The target is DNA mismatch repair protein MutT from Rhizobium.

Target sequence: MPTDAGSASPRAQEAAQREIAQAGAICFRKKAKQPLEVLLIGSRRNGRWGIPKGHIEPGETTRETATREAFEEAGIRGKVAKKIVGSFTYTKDSSVLTYRVEVHMLAVAEVLRDFPEKGIRRTQWVSIDVAAREVAQPGLRQILRDLS

Starting nanobody, numbered sequentially along the chain: EVQLVESGGGLVQPGGSLRLSCAASRFTIIAFELYWVRQAPGKGLEWVSEIDVIGNTTKYPDSVKGRFTISRDNAKNTLYLQMNSLRPEDTAVYYCAAKELDFEGVPSESRKSYRGQGTLVTVSS

The two are predicted to dock like this:
């Protein structure tokens, strides 16, 4: 019984909300005569490199969330793989909340110029090796290393 | 053009070992599930092993489980099959194969698949 706000101890509330559900996409593309690339985006707060990701909205699957966030944060349209490739967790310094990100592979079909968060986050297309070295979260690094 | 090229087959005595390799060219194997199949003389194709994109999940039929190990090296774009404790019934042409990831909105009959030319393994005294 998730009974109430404010009457439970912080530890009880943490136990009830140990991980906030998110999903994200490793967006990949292959251009002729070039290595396979994946998309990195900078976080809004500190610009540290990661992948498009966000909270799972009510009624969404993880692959629907990954698809939506890839478009909203980076202007990516494409096809999302039905199975996750892995998951990782992270925390924010100012919070006791842990976020769990279910990760899908997404094959890029288009990179759009106009999209909701245009101009807000830096982006780069890099080889998987570079991505594995550059991303901030250890669990995401391991997923990328396993892909390389 | 996309190619899968197997190597490592040959003649081996029962109880012996072989390691098959499959080199992929002109595509990256991370967009594909990978597997080995074999065809014994006069018989149909038999599934032998399967491995997921990151190598976390491997699958085998009972006929080879415990004796064969599939692995992939994505950096070298290569798939392997380690075959130990070989038996005469393992004699077959071994093919590596790739099937495109199951993407949302793509009918299963439209998923691209590729198969190599095969490498012969003969287990005989």
């Amino acid at each position: 019984m998730p009974t109430d706000a404010g009457s439970a101890s912080p530890r009880a509330q943490e136990a009830a909300q140990r991980e906030i559900a998110q999903a994200g996409a490793i967006c990949f593309r292959k251009k002729a005569k070039q290595p396979l690339e994946v998309l990195l985006i900078g976080s809004r707060r500190n610009g540290r490199w990661g992948i498009p990701k966000g909270h799972i909205e009510p009624g969404e699957t993880t692959r629907e969330t990954a698809t939506r966030e890839a478009f909203e944060e980076a202007g990516i349209r494409g096809k999302v793989a039905k199975k996750i490739v892995g998951s990782f967790t992270y925390t924010k310094d100012s919070s006791v909340l842990t976020y769990r990100v279910e990760v899908h592979m997404l094959a890029v079909a288009e990179v759009l110029r106009d999209f909701p968060e245009k101009g807000i986050r830096r982006t780069q297309w890099v080889s998987i090796d570079v991505a594995a070295r550059e991303v901030a979260q250890p669990g995401l690094r391991q997923i990328l290393r396993d892909l390389s | 053009e996309v190619q899968l090229v197997e190597s490592g087959g040959g003649l081996v005595q029962p109880g012996g070992s072989l390691r098959l390799s499959c080199a992929a060219s002109r595509f990256t194997i991370i967009a594909f599930e990978l597997y080995w199949v074999r065809q014994a003389p006069g018989k149909g194709l038999e599934w032998v092993s399967e491995i997921d994109v990151i190598g976390n999940t491997t699958k085998y039929p009972d006929s080879v489980k415990g004796r064969f190990t599939i692995s992939r090296d994505n950096a070298k774009n290569t798939l392997y099959l380690q075959m130990n404790s070989l038996r005469p019934e393992d004699t077959a042409v071994y093919y590596c194969a790739a099937k495109e990831l199951d993407f949302e909105g793509v009918p299963s009959e439209s998923r691209k698949s590729y198969r190599g030319q095969g490498t012969l393994v003969t287990v005989s005294s």

All structures and outcomes described here are computed predictions that have not been checked by experiment.

## Step 1: Phe103Asn

Phe103Asn, in the binder's CDR3, is predicted to be neutral. Phenylalanine rests against the target's Lys79, Val80, Ala81 and Ala107, whereas asparagine contacts Arg29 and hydrogen-bonds to the target backbone at Lys30 and Val108. The nanobody docks differently, so the tie does not show that asparagine suits the original site. The starting design remains the parent, the best design so far.

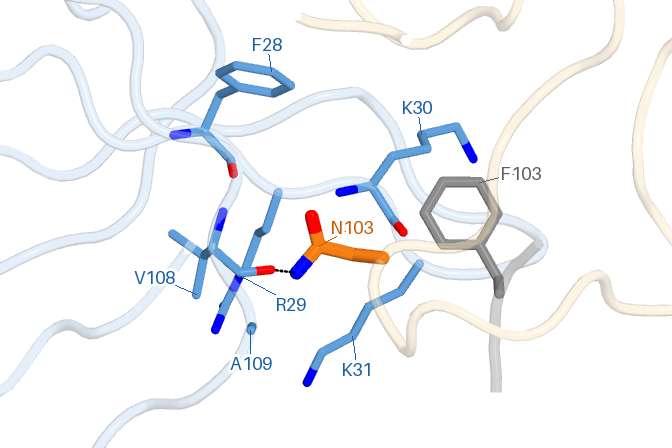
Phe103Asn near target Arg29, Lys30 and Val108, with the old binder laid onto the new pose, the old side chain gray, the new one orange and target residues blue. Throughout, dashed lines are the polar contacts of just the one model drawn; some don't hold up in repeat predictions, and the text doesn't count them.

## Step 2: Ile54Leu

In CDR2, Ile54Leu scores level with the parent and is not kept. Both isomers lie against the target's Val85, Asp146 and Leu147. Leucine also reaches Ile143, but the two similarly hydrophobic side chains appear interchangeable here.

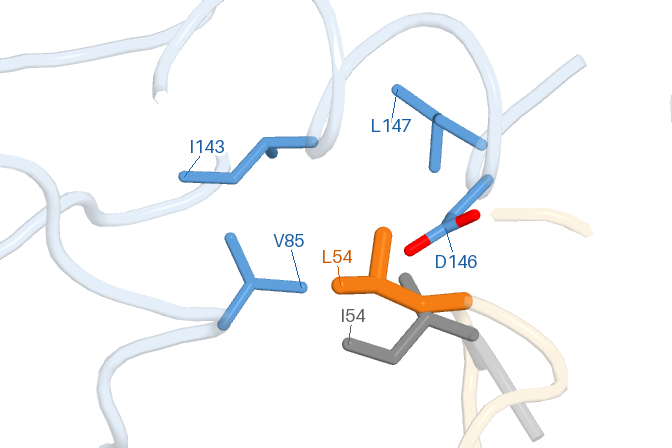
Ile54Leu beside target Val85, Ile143, Asp146 and Leu147.

## Step 3: Phe103Trp

Phe103Trp comes out far ahead in the prediction and becomes the parent. Tryptophan keeps phenylalanine's partners and extends to the target's Phe28, while binder Glu100 gains a salt bridge with target Lys79. The larger ring probably covers this mostly nonpolar strand surface more fully.

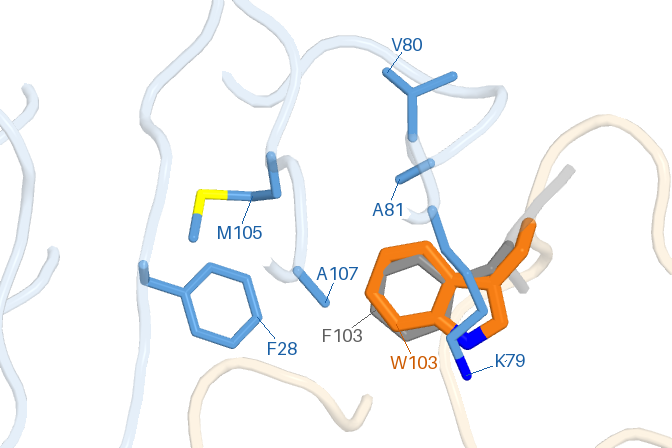
Phe103Trp among target Phe28, Lys79, Val80, Ala81 and Ala107.

## Step 4: Thr28Leu

The CDR1 mutation Thr28Leu is superior by the score and is carried forward. Threonine only grazes the target's Phe28, Lys30 and Leu36. Leucine settles against the loop residue Lys30, plausibly along the hydrocarbon part of its side chain. The gain comes even though binder Ala31 loses contact with target Phe28.

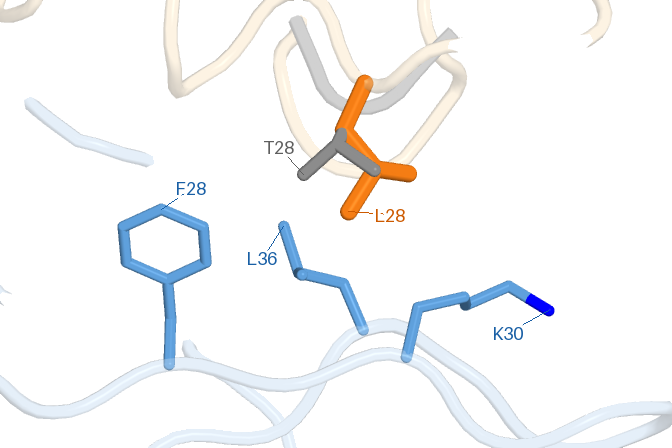
Thr28Leu near target Phe28, Lys30 and Leu36.

## Step 5: Asn56Arg

Asn56Arg, in CDR2, leaves the prediction about unchanged, and the parent stays. Arginine turns a marginal contact with the target's helical Asp146 into a salt bridge, and binder Leu101 gains contact with target Ala81. The cost of desolvating and ordering a long, charged side chain may offset the attraction.

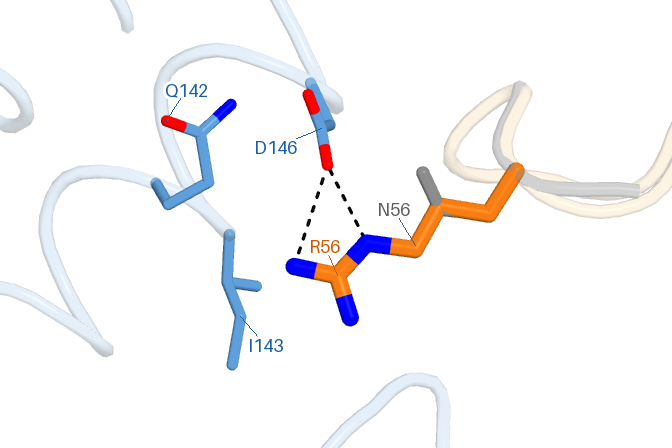
Asn56Arg beside target Gln142, Ile143 and Asp146.

## Step 6: Trp103Phe

The reversal Trp103Phe scores below the parent, so tryptophan stays. The smaller ring no longer reaches target Phe28, and binder Glu104 stops packing against target Val80, although binder Leu101 picks up target Ala81. This supports the inference that tryptophan's extra reach matters.

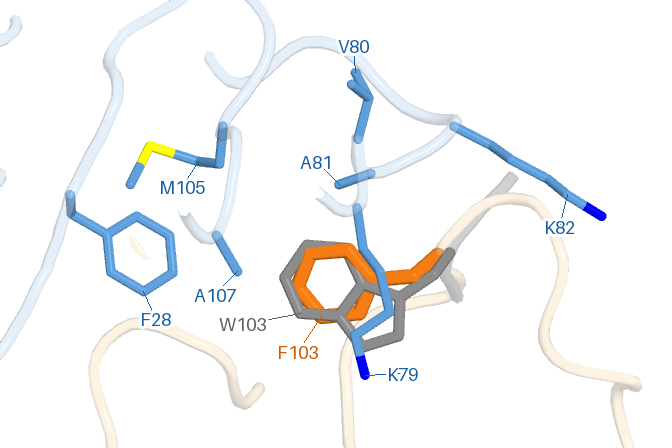
Trp103Phe among target Phe28, Lys79, Val80, Ala81 and Ala107.

## Step 7: Leu28Asp and Glu109Gly

Together, Leu28Asp in CDR1 and Glu109Gly in CDR3 are predicted to be deleterious, and both are dropped. Aspartate touches target Leu36 as well as Lys30, and binder Val53 gains target Val85. Position 109 has no lasting contact with the target before or after. These contacts do not explain the loss, and this step cannot assign it to either mutation.

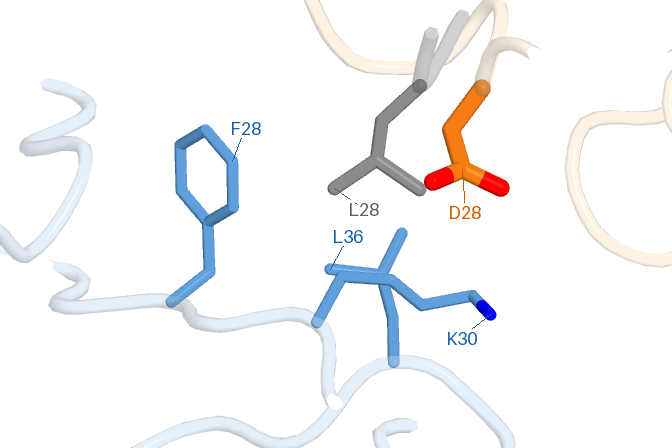
Leu28Asp near target Phe28, Lys30 and Leu36.

## Step 8: Ile54Arg

Ile54Arg comes out even with the parent and is set aside. Arginine retains isoleucine's partners on the target and adds contact with Ile143, a hydrogen bond to the Val85 backbone and a salt bridge with Asp146. Elsewhere, binder Leu28 and Asn56 gain contacts, while Glu104 loses its packing against target Val80. More interactions need not mean a better design, perhaps because polar groups must shed water to form them.

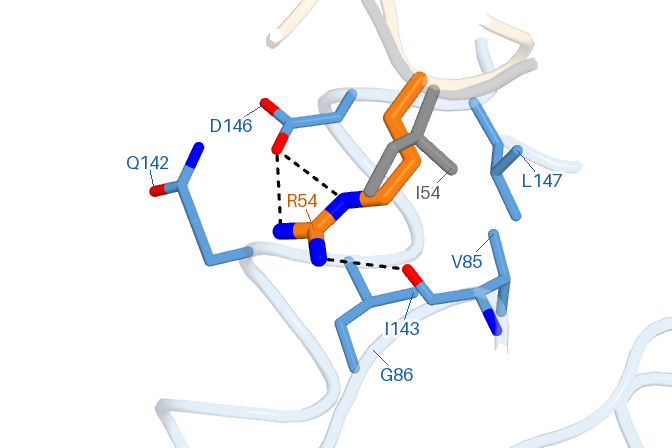
Ile54Arg beside target Val85, Ile143, Asp146 and Leu147.

## Step 9: Asp102Tyr

The CDR3 mutation Asp102Tyr is neutral by the score and is not adopted. Tyrosine gives up the salt bridge with the target's loop residue Lys82 but preserves the packing and the hydrogen bond between their backbones. Those features seem to matter more here than the charge.

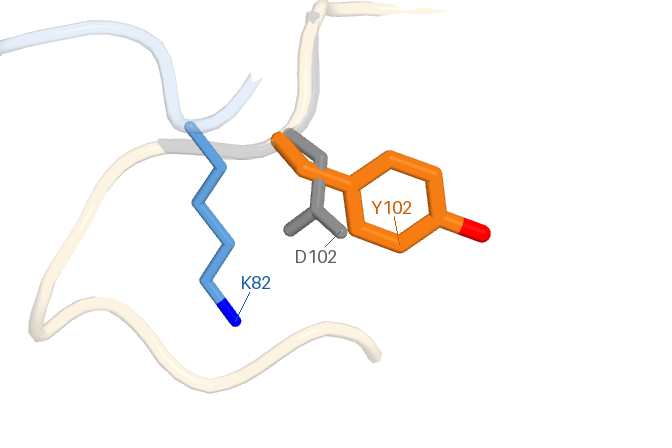
Asp102Tyr next to target Lys82.

## Step 10: Asp52Glu and Ile54Asn

Asp52Glu and Ile54Asn, both in CDR2, together score above the parent and are carried forward. Asp52 has no stable target partner, but glutamate, one methylene longer, forms a salt bridge with the target's Lys83. Asn54 keeps contact with target Val85 and releases Asp146 and Leu147. Binder Asn56 now hydrogen-bonds to Asp146, while binder Ile30 loses Leu147. The new polar contacts may outweigh the lost packing, but neither mutation is tested alone.

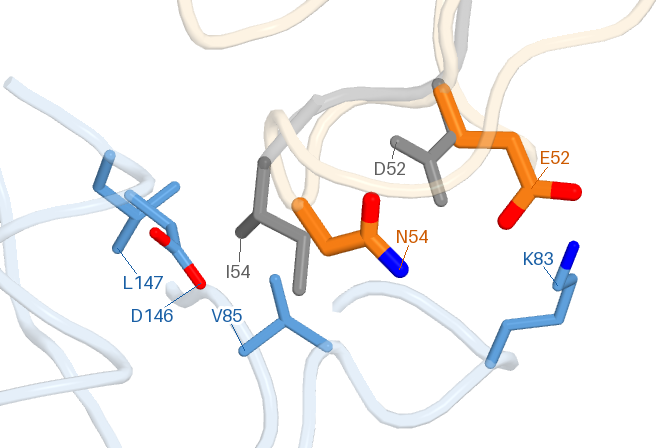
Asp52Glu and Ile54Asn with target Lys83, Val85, Asp146 and Leu147.

## Step 11: Trp103Lys

Trp103Lys falls far behind in the prediction and is rejected. The model cannot place this variant reliably, so its contacts are unknown. A flexible, charged chain is probably a poor substitute for the broad ring spanning the target's Phe28, Val80 and Ala107, especially beside the positive Lys79.

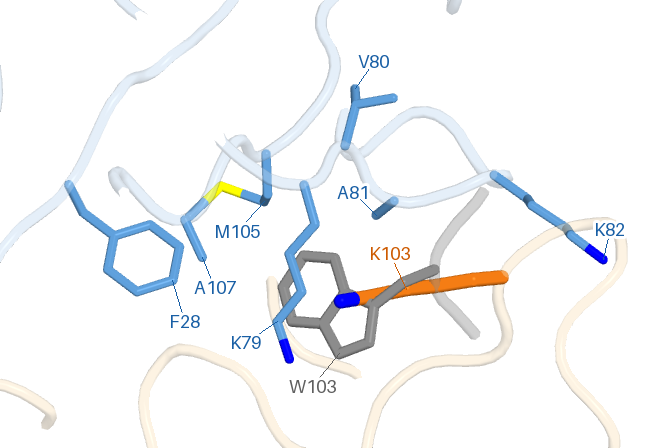
Trp103Lys, laid onto the earlier design's pose, among target Phe28, Lys79, Val80 and Ala107.

## Step 12: Leu28Asp

On its own, Leu28Asp is far inferior by the score, and leucine stays. Either residue contacts target Lys30, but CDR2 changes its interactions: Val53, Asn54 and Gly55 gain contacts, and Asn56 loses its hydrogen bond to target Asp146. Aspartate forms no salt bridge with Lys30, so it may pay for bringing a charge to the interface and receive little in return.

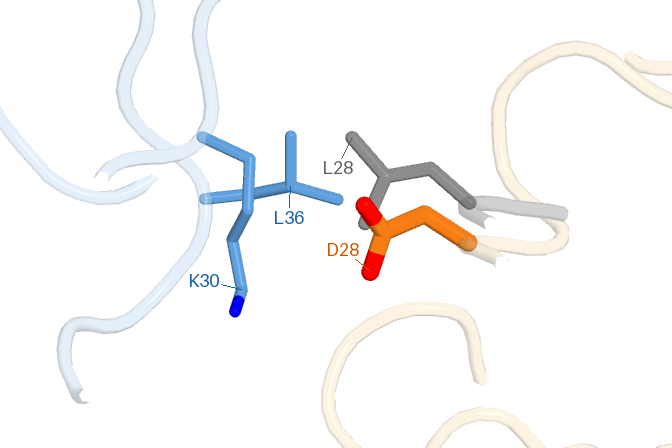
Leu28Asp beside target Lys30 and Leu36.

## Step 13: Asn56Tyr and Glu100Trp

Asn56Tyr in CDR2, combined with Glu100Trp in CDR3, is predicted to be strongly deleterious, and neither is kept. In the parent, Asn56 hydrogen-bonds to target Asp146 and Glu100 pairs with target Lys79. The variant yields no trustworthy docking arrangement. Lost polar contacts or added aromatic bulk could be responsible, at either position or both.

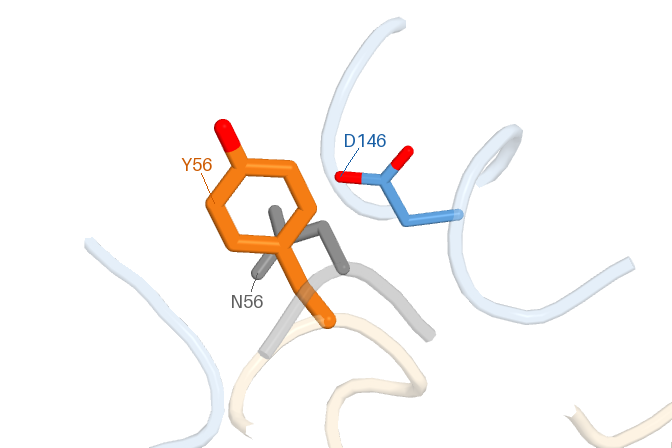
Asn56Tyr next to target Asp146.

## Step 14: Leu101Trp

With Leu101Trp in CDR3, the design scores far below the parent and is discarded. Leucine only brushes the target's Ala81 and Met105, whereas tryptophan presses against both and against Val85. Binder Val53 gains packing, and Asn54 trades its packing on Val85 for a hydrogen bond to that residue's backbone. The contacts offer no clear cause, though the ring may crowd CDR2.

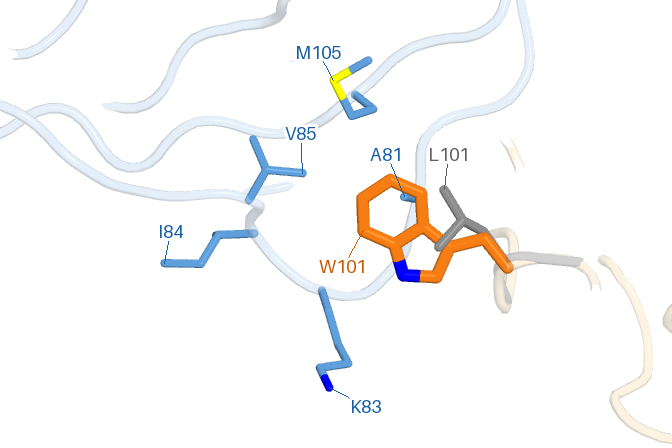
Leu101Trp among target Ala81, Val85 and Met105.

## Step 15: Ile30Tyr

Ile30Tyr, in CDR1, comes out far behind in the prediction, leaving the parent unchanged. Tyrosine keeps isoleucine's contacts with target Phe28, Leu36 and Met105 and adds Ile128 and Leu147. Binder Asn54 also gains a hydrogen bond to the target's Val85 backbone. The hydrophobic cluster around position 30 may accommodate a compact aliphatic group better than a rigid ring with a polar hydroxyl.

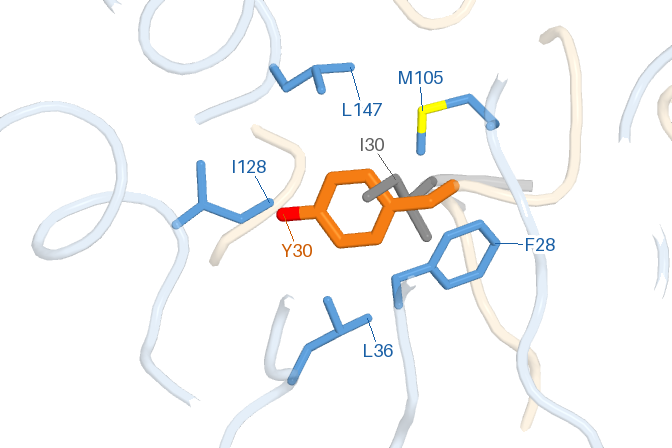
Ile30Tyr among target Phe28, Leu36, Met105, Ile128 and Leu147.

## Step 16: Leu28Thr

The reversal Leu28Thr is predicted to be highly deleterious and is not kept. Threonine loses target Lys30 and only skims Leu36. Binder Ala31 regains target Phe28, but binder Asn54 loses its packing against target Val85. Read alongside the aspartate variants, this suggests that position 28 benefits from both length and nonpolar character.

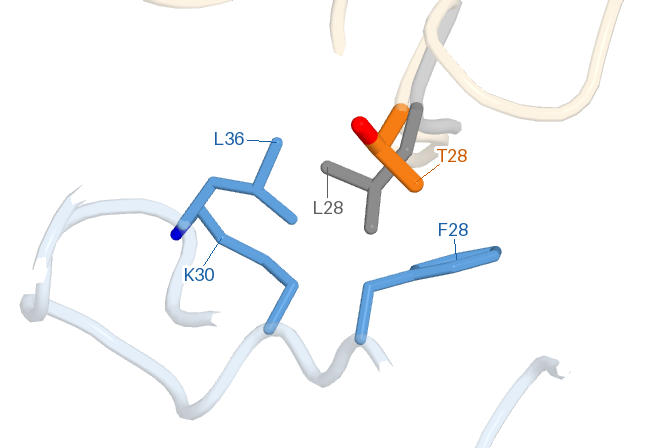
Leu28Thr near target Phe28, Lys30 and Leu36.

## Step 17: Asn56Arg

On the current parent, Asn56Arg makes no appreciable difference to the score, so asparagine stays. Arginine replaces the hydrogen bond to target Asp146 with a salt bridge and also hydrogen-bonds to the Val85 backbone. As in step 5, pairing charges here brings no evident advantage.

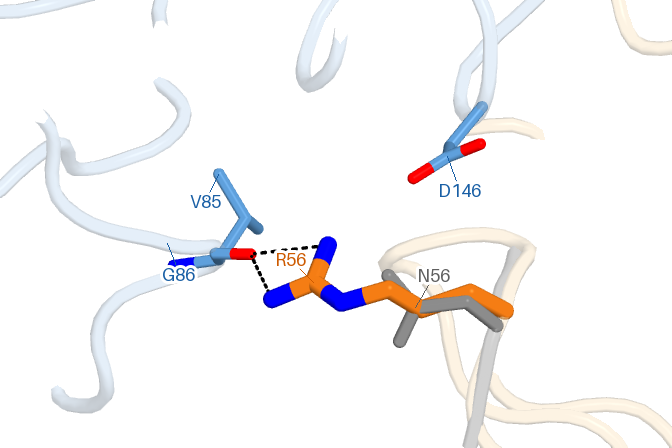
Asn56Arg beside target Val85, Gly86 and Asp146.

## The resulting design and what the predictions favor

The best design carries Thr28Leu, Asp52Glu, Ile54Asn and Phe103Trp. It scores far above the start, and its interface is modelled with confidence.

Final sequence: EVQLVESGGGLVQPGGSLRLSCAASRFLIIAFELYWVRQAPGKGLEWVSEIEVNGNTTKYPDSVKGRFTISRDNAKNTLYLQMNSLRPEDTAVYYCAAKELDWEGVPSESRKSYRGQGTLVTVSS

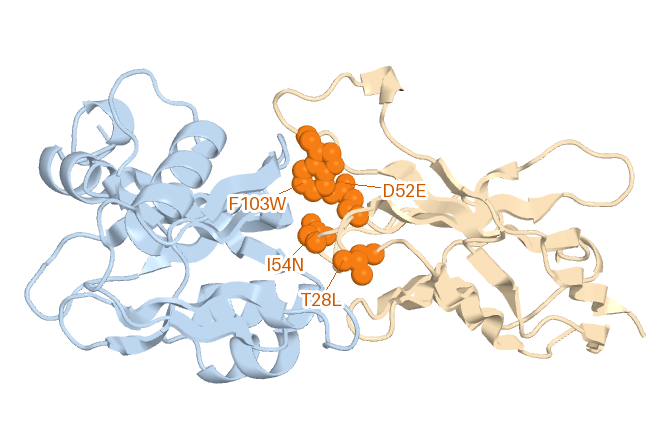
The whole final complex, with the target pale blue, the binder pale orange and the side chains that differ from the start as orange spheres.

The predictions favor tryptophan at binder position 103, spread across the target's Phe28, Lys79, Val80, Ala81 and Ala107. In CDR1 they favor aliphatic side chains: leucine at 28 against target Lys30, and isoleucine at 30 against target Phe28, Leu36 and Met105.

Around these contacts, the binder's Glu52, Glu100, Asp102 and Glu104 pair with the target's Lys83, Lys79, Lys82 and Arg63, respectively. The backbones of positions 102 and 104 hydrogen-bond to target Lys82 and Val80, and position 102 tolerates tyrosine. Binder Asn54, Asn56 and framework Asn74 meet target Val85, Asp146 and Leu147, and arginine at 54 or 56 offers no predicted gain.

The predictions disfavor lysine or the smaller phenylalanine at 103, aspartate or threonine at 28, tyrosine at 30, tryptophan at 101, and the combination of tyrosine at 56 with tryptophan at 100. Extra bulk pays off at position 103, but elsewhere a larger side chain can touch more of the target and still score lower.